# Designing a minibinder against a PLD phosphodiesterase domain

The target, from a PLD phosphodiesterase domain-containing protein: MCPGSIEPFMHKGDWAIHEVLPSLLSEIGPADIRIATFSISEDSLRPLFFLADDKKITGLTLLLDTTVKRHKLDLLLFASNITPRIRIDSCHAKVLLVENDKYQFGIAGSANLNQNHRWENGFYFTSGKHFNYFLEMFEQAYNQAISYEILE

The starting design, a 65-residue helical minibinder: MDERLERLLRKHARILFGRELTEEGVEEMKRIYHERFASSSIRKFLGRIAFDPDLRDLFESYVER

Predicted complex (target, then binder):
Amino acid sequence: MCPGSIEPFMHKGDWAIHEVLPSLLSEIGPADIRIATFSISEDSLRPLFFLADDKKITGLTLLLDTTVKRHKLDLLLFASNITPRIRIDSCHAKVLLVENDKYQFGIAGSANLNQNHRWENGFYFTSGKHFNYFLEMFEQAYNQAISYEILE
Amino acid sequence: MDERLERLLRKHARILFGRELTEEGVEEMKRIYHERFASSSIRKFLGRIAFDPDLRDLFESYVER
Repeated sequence: MCPGSIEPFMHKGDWAIHEVLPSLLSEIGPADIRIATFSISEDSLRPLFFLADDKKITGLTLLLDTTVKRHKLDLLLFASNITPRIRIDSCHAKVLLVENDKYQFGIAGSANLNQNHRWENGFYFTSGKHFNYFLEMFEQAYNQAISYEILE
Repeated sequence: MDERLERLLRKHARILFGRELTEEGVEEMKRIYHERFASSSIRKFLGRIAFDPDLRDLFESYVER
């Protein structure tokens, strides 16, 4: 994994944003993960649960849109079974950030944390200015967002 | 601990299926937790109920019709 890389991608539903994680985590080891997304699905959350249960994910932070809370309480419950670090705001961003002691990898694009059969595009990037920018913006957005504790 | 587990089991049934977990279901899921998942957090157990098809099917079988 080369530092400072940024590469475009475009595909028609060939993979969901989280599907990079099994092979990536196998390559770089356990890592902390941050996801901002407009929508989620059970099928996308299930592999995240088992990666976390298998200790391949050292931490998971989710920034989700308000419509998930309003309309998809079961999906919010599923997410809460994976991590307590969930916050809600008006969020149309689609960002995945992965890091550990040695590696940083990010995706910013059109695809949410769900599977579909649409054309999706974006960029993936490694350590460098693009990763640092999205990490800073994610932390800012997460810190301003409202905590939701469905398992209280 | 059992009070929190029971409350969250009932919450999962209401959210996932729109109906109440039976008293028999509450006691059986508590028994399973203590026999098979005692080293796991309640969150992990509830995640297994949500995502493991066999455990989810068993859990659903105890929801009131």

The site includes two helical stretches of the target, Glu42 to Asp53 and Leu73 to Ile82, along with the loop residues Thr83 and Pro84 and the tail from Ile150 to Glu152. Binder helix 1 lies against the tail and the second stretch. Helix 3 spans both stretches, and helix 4 reaches Glu42.

All structures here are computed, as is every verdict on whether a mutation strengthens binding, weakens it or leaves it alone. Each variant is made from the best design so far, called the reference, and compared with it. Mutations always refer to the binder.

## Helices 3 and 4 against the target's helices

The first variant is R43K. The binder's Arg43 hydrogen-bonds to the backbone of target Ser80 and rests against Asn81, Pro84 and Leu151. Predicted affinity falls. Lysine keeps only the contact with Asn81, which suggests that the position needs the reach and broad guanidinium group of arginine, beyond a positive charge.

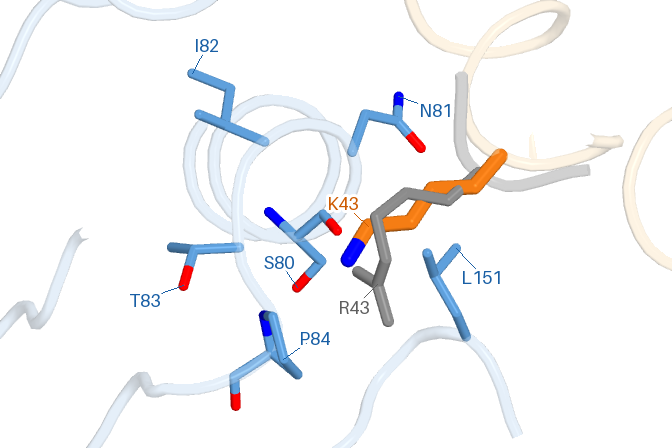
R43K near target Ser80, Asn81, Pro84 and Leu151, with the old side chain in gray, the new one in orange and target residues in blue. Dashes in these pictures mark polar contacts in a single prediction; the discussion ignores those that don't recur across predictions.

On helix 4, R56V replaces an arginine that forms a salt bridge with target Glu42. This variant is less likely to bind, by the model. Short, uncharged valine makes no lasting contact with the target, so the lost ion pair is the probable cost.

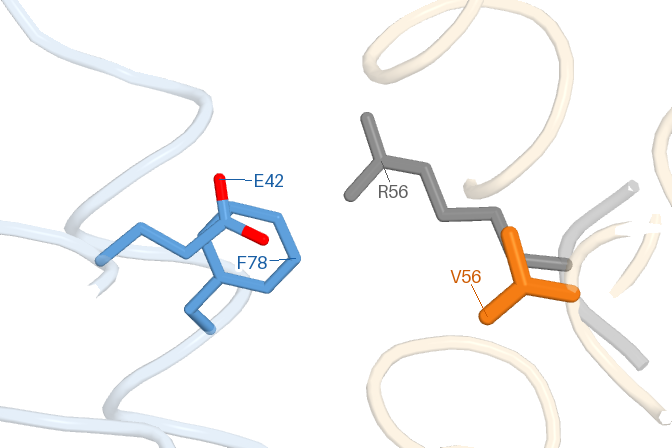
R56V with target Glu42 and Phe78.

F51I changes the binder phenylalanine that nestles among target Leu45, Arg46, Phe49, Phe50, Phe78 and Ile82. The mutation is predicted to impair binding, and the complex cannot be placed with confidence. Isoleucine is also hydrophobic, but it may be a poor fit for a pocket whose aromatic walls suit a flat ring.

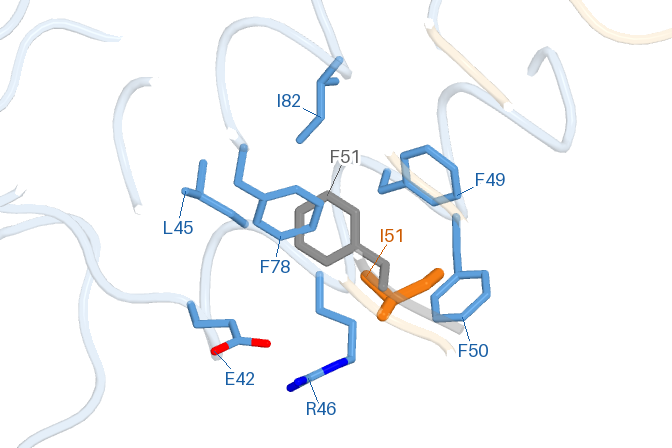
F51I among target Leu45, Arg46, Phe49, Phe50, Phe78 and Ile82.

The binder's Leu46 only grazes target Asn81, and L46I swaps it for its isomer. Predicted affinity falls sharply, and no reliable binding pose emerges. So light a contact does not explain the result. One possibility is that branching at the beta carbon disturbs helix 3 or its packing within the binder.

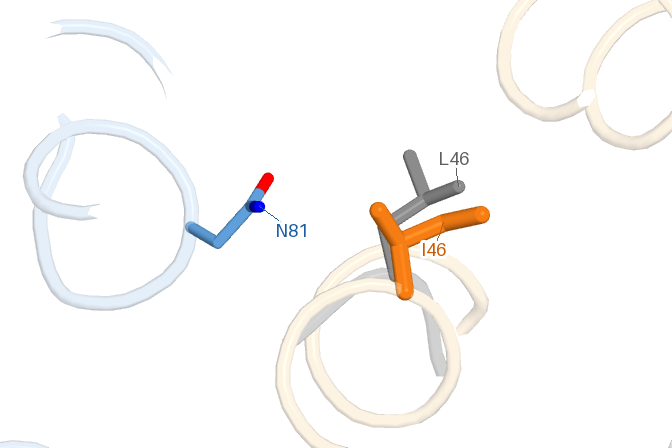
L46I beside target Asn81.

A50S adds a hydroxyl to a binder alanine that lies against target Phe78. The modelled interface improves. Serine keeps the Phe78 contact and forms a hydrogen bond to target Asn81, apparently supplying a polar partner while staying small enough to fit. This variant becomes the reference.

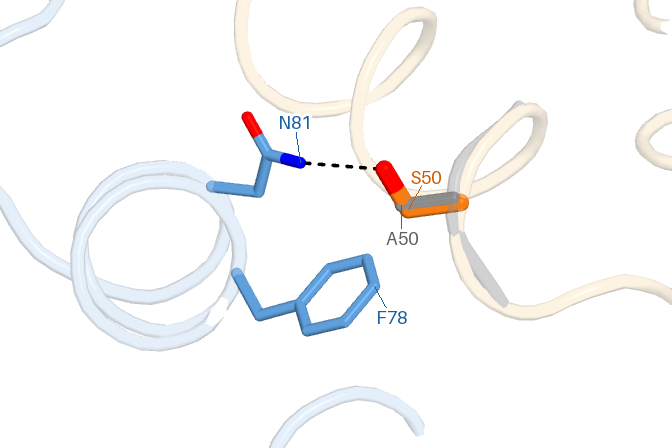
A50S with target Phe78 and Asn81.

## The surface around target Phe49 and Asp53

K44R alters a binder lysine that makes a salt bridge with target Asp53 but also sits near the like charge of target Lys55. Predicted affinity is essentially unchanged. Arginine retains the salt bridge and leans against Asp53, so the two basic residues seem interchangeable here. The reference keeps Lys44.

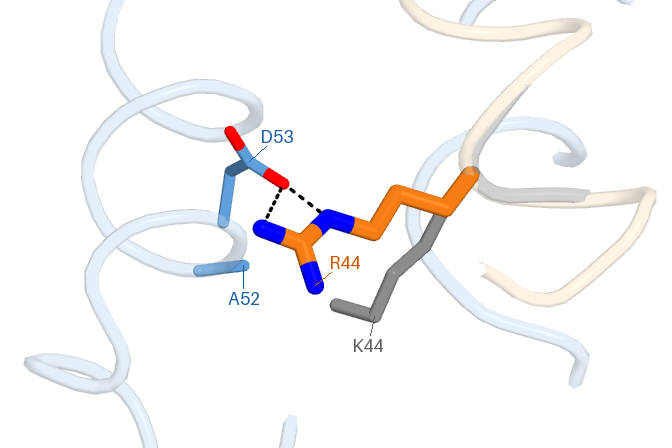
K44R with target Ala52 and Asp53.

Next comes R48Y. The binder's Arg48 lies across target Phe49 and Phe50 and pairs with the charge of Asp53. The mutation is expected to enhance affinity. Tyrosine contacts all of these residues and hydrogen-bonds to Asp53. Nearby, binder Lys44 now packs against Asp53, and the backbone of binder Leu46 hydrogen-bonds to target Asn81. A ring tipped with a hydroxyl plausibly suits this aromatic patch with an acidic edge. R48Y joins A50S in the reference.

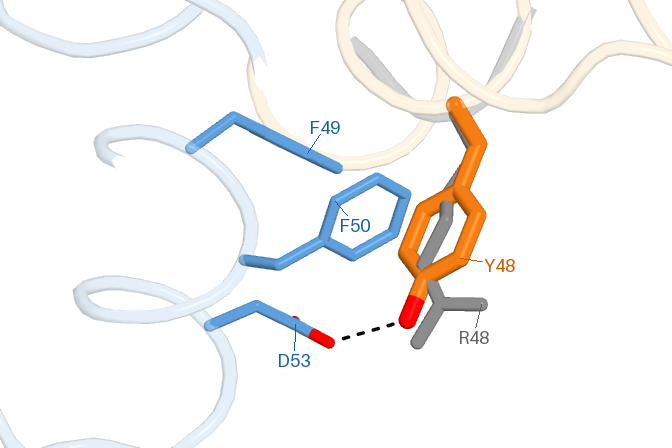
R48Y with target Phe49, Phe50 and Asp53.

## The tail and the hydrophobic pocket

In helix 1, R4M removes an arginine that hydrogen-bonds to the backbone of target Leu151. Predicted affinity falls. Methionine is long but cannot donate that bond, and it finds no stable contact with the target. The exposed backbone of the tail appears to call for a polar partner.

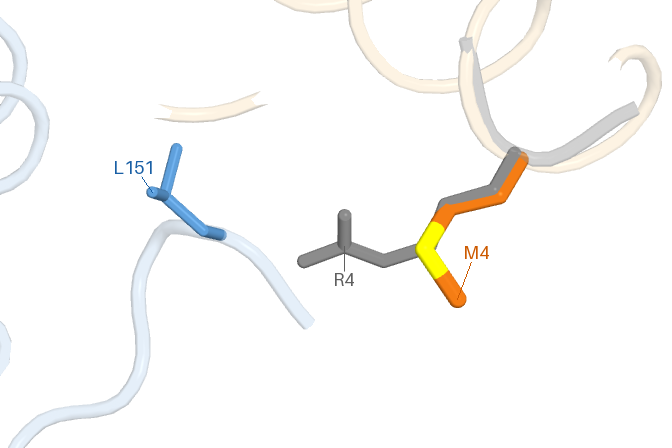
R4M beside target Leu151.

F51M returns to binder Phe51, which fills the hydrophobic pocket and, in this reference, also makes a backbone hydrogen bond to target Arg46. The modelled interface deteriorates severely. Methionine still touches Arg46, Phe49, Phe78 and Ile82, but loses Leu45, Phe50 and the hydrogen bond. Elsewhere, binder Arg43 gains contact with target Leu151, while binder Leu16 parts from target Asp74. Taken with F51I, this suggests that the pocket needs the shape of the ring as well as hydrophobicity.

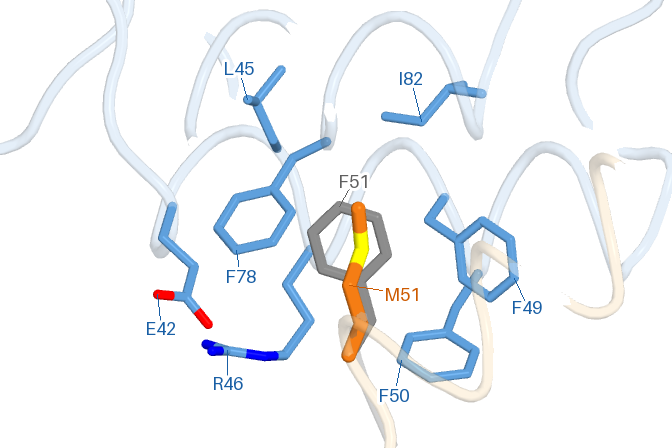
F51M among target Leu45, Arg46, Phe49, Phe50, Phe78 and Ile82.

## Side chains facing Asp53, Asn81 and Leu77

Y48D puts aspartate in place of the binder tyrosine that covers target Phe49 and Phe50 and hydrogen-bonds to Asp53. The variant is far less likely to bind, by the model, and its pose is uncertain. A likely reason is that it gives up the aromatic packing while bringing a negative charge toward Asp53.

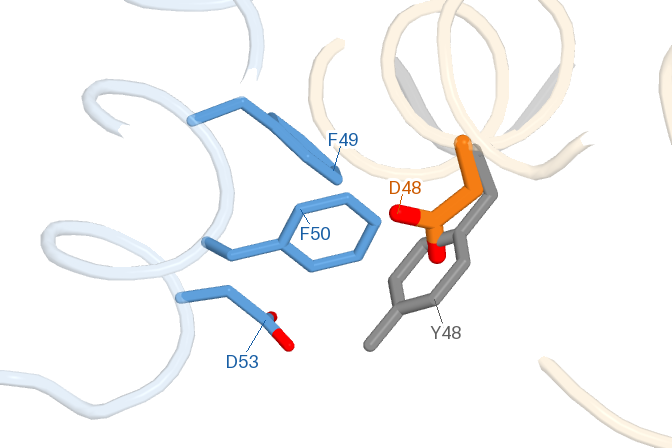
Y48D, laid onto the earlier design's pose, with target Phe49, Phe50 and Asp53.

Y48E replaces the same tyrosine, and its ring and hydroxyl contacts, with the longer acidic residue. This is expected to reduce affinity greatly, again without a trustworthy pose. The extra methylene brings no rescue, consistent with an acid being unsuited to this patch at either length.

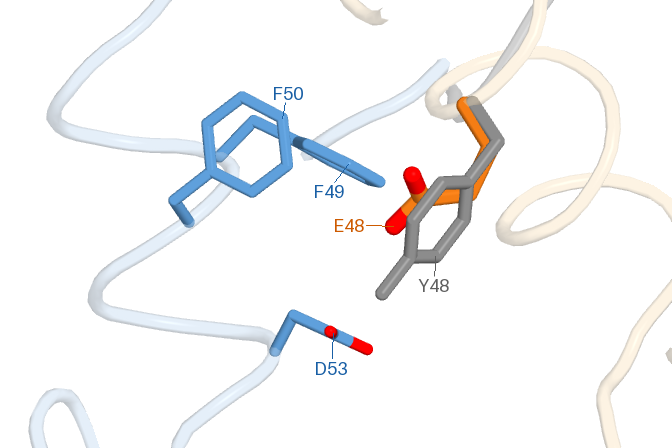
Y48E, laid onto the earlier design's pose, with target Phe49, Phe50 and Asp53.

R43G strips away the binder side chain that bonds to the backbone of target Ser80 and lies against Asn81 and Pro84. Predicted affinity drops steeply. Glycine merely brushes Asn81, and its flexibility may also loosen helix 3. Both lysine and glycine lose the Ser80 bond and the Pro84 contact, which points to these as the value of arginine.

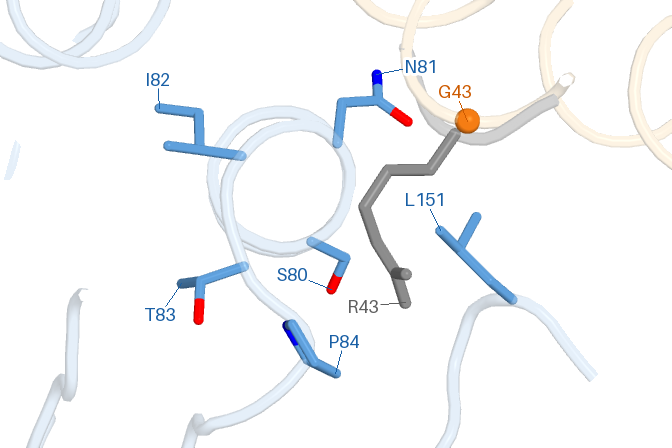
R43G with target Ser80, Asn81, Pro84 and Leu151.

I15W enlarges a helix 1 residue seated among target Leu73, Asp74, Leu77 and Ile150. It is predicted to impair binding badly. Tryptophan hydrogen-bonds to the backbone of Leu73 and reaches target Tyr148, keeping the other contacts except Asp74, and binder Arg43 gains target Leu151. However, binder His12 and the Leu46 backbone both lose their hydrogen bonds to target Asn81, and binder Leu16 loses Asp74. The bulky indole probably shifts the binder out of register, so its new contacts come at the expense of its neighbours.

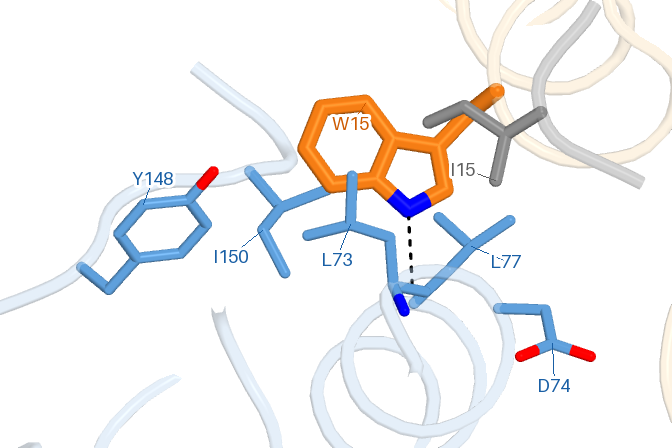
I15W with target Leu73, Asp74, Leu77, Tyr148 and Ile150.

With Y48L, an aliphatic side chain replaces the binder tyrosine spanning target Phe49, Phe50 and Asp53. The modelled interface deteriorates, though less than with either acid. Leucine touches only Phe49, and binder Leu16 loses its contact with target Asp74. The series suggests that position 48 does best when it both covers the phenylalanines and offers Asp53 a hydrogen bond, with tyrosine fitting better than arginine.

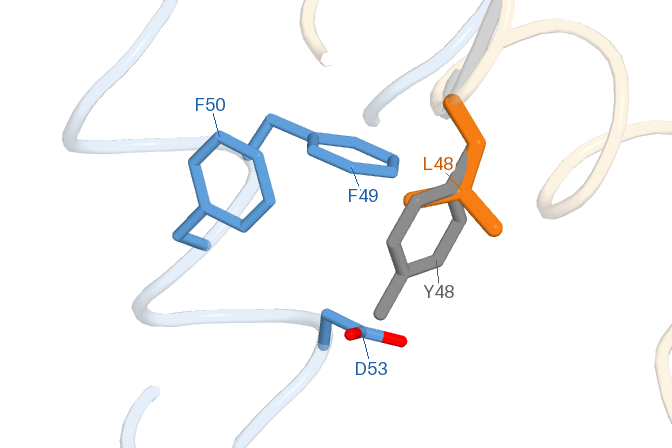
Y48L with target Phe49, Phe50 and Asp53.

K44T shortens and neutralizes the binder lysine that packs against target Asp53 and forms a salt bridge with it. Predicted affinity rises. Threonine makes only glancing contact with target Phe49 and Asp53, so the contacts do not account for the gain. Perhaps a long, basic side chain, whether lysine or arginine, is unnecessary once Tyr48 engages Asp53, and unfavorable near target Lys55. K44T is carried into the reference.

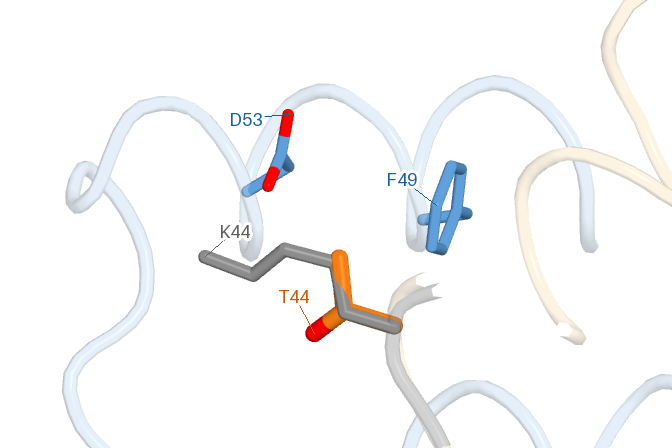
K44T with target Phe49 and Asp53.

## The N-terminus and helix 1

M1S changes the binder's first residue, which lies in a loop and has no persistent contact with the target. Predicted affinity holds about level. Serine also stays clear of the interface, as might be expected at a free chain end. The reference keeps Met1.

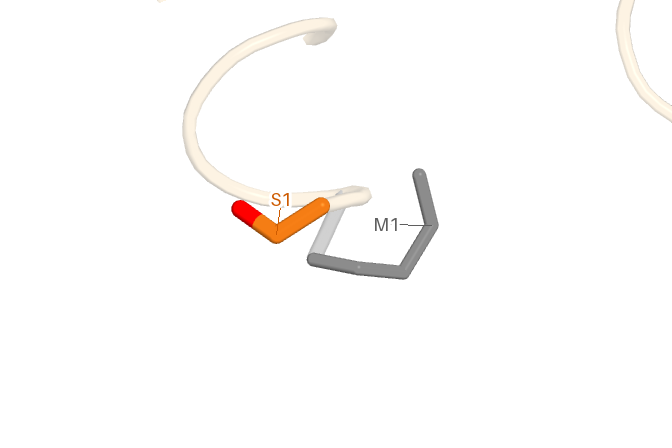
M1S, with no target residue close enough to be drawn.

R4G removes the binder side chain that hydrogen-bonds to the backbone of target Leu151. The mutation is expected to reduce affinity. Glycine makes no lasting target contact. Binder Lys11 gains a hydrogen bond to the backbone of target Glu152 but stops packing against Ile150, and binder Ile15 loses target Asp74. As with methionine, the missing bond to Leu151 is the likeliest cause.

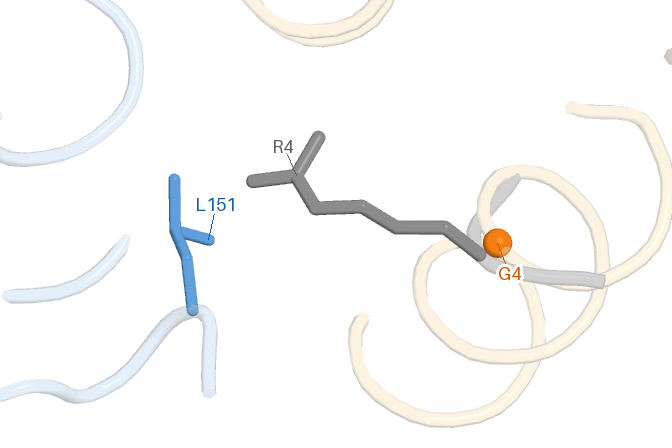
R4G beside target Leu151.

R14E reverses the charge of a binder arginine that has no regular partner on the target. The variant is less likely to bind, by the model. Glutamate has no such partner either, although binder Lys11 loses its packing against target Ile150. Direct contacts leave the result unexplained. The new charge might draw Lys11 aside or be unfavorable near the target's acidic residues.

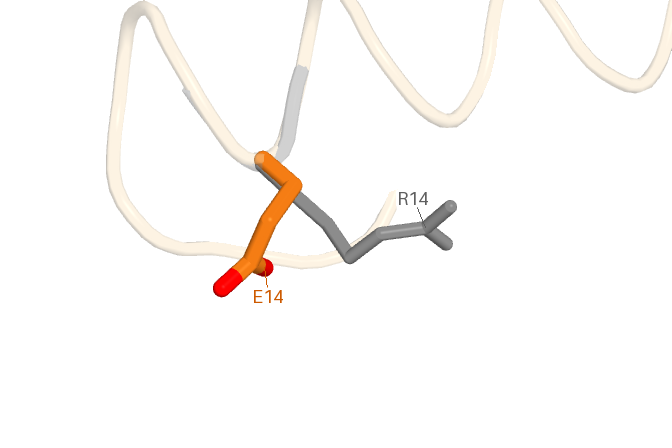
R14E, with no target residue close enough to be drawn.

## The complete interface

The best design overall carries A50S, R48Y and K44T, all in helix 3. Its predicted binding is far better than that of the starting design, and its interface is modelled with confidence.

Its sequence is: MDERLERLLRKHARILFGRELTEEGVEEMKRIYHERFASSSIRTFLGYISFDPDLRDLFESYVER

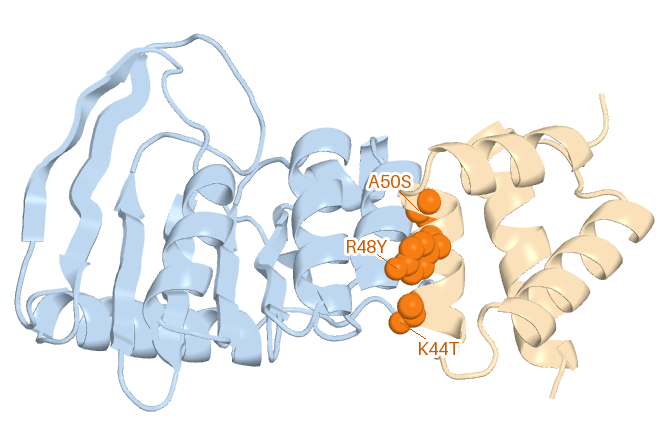
The final complex, with the target in pale blue, the binder in pale orange and side chains that differ from the start as orange spheres.

The predictions favor a binder that presents aromatic rings from helix 3. Phe51 fills the pocket formed by target Leu45, Arg46, Phe49, Phe50, Phe78 and Ile82, while Tyr48 covers Phe49 and Phe50 and hydrogen-bonds to Asp53. Beside them, position 50 favors a small hydroxyl side chain that reaches target Asn81, and position 44 favors threonine over a long basic residue. Asn81 also bonds to binder His12 and the backbone of Leu46.

Around this core, the predictions favor arginine at binder positions 4 and 43, for the target backbone at Leu151 and Ser80, and at position 56, for Glu42. Position 15 suits a moderately sized hydrophobic residue such as isoleucine, against target Leu73 and Leu77.

They disfavor acids or leucine at binder position 48, isoleucine or methionine at 51, and the bulk of tryptophan at 15. They also favor keeping Leu46 and Arg14, since a side chain with little or no target contact can still matter to predicted binding.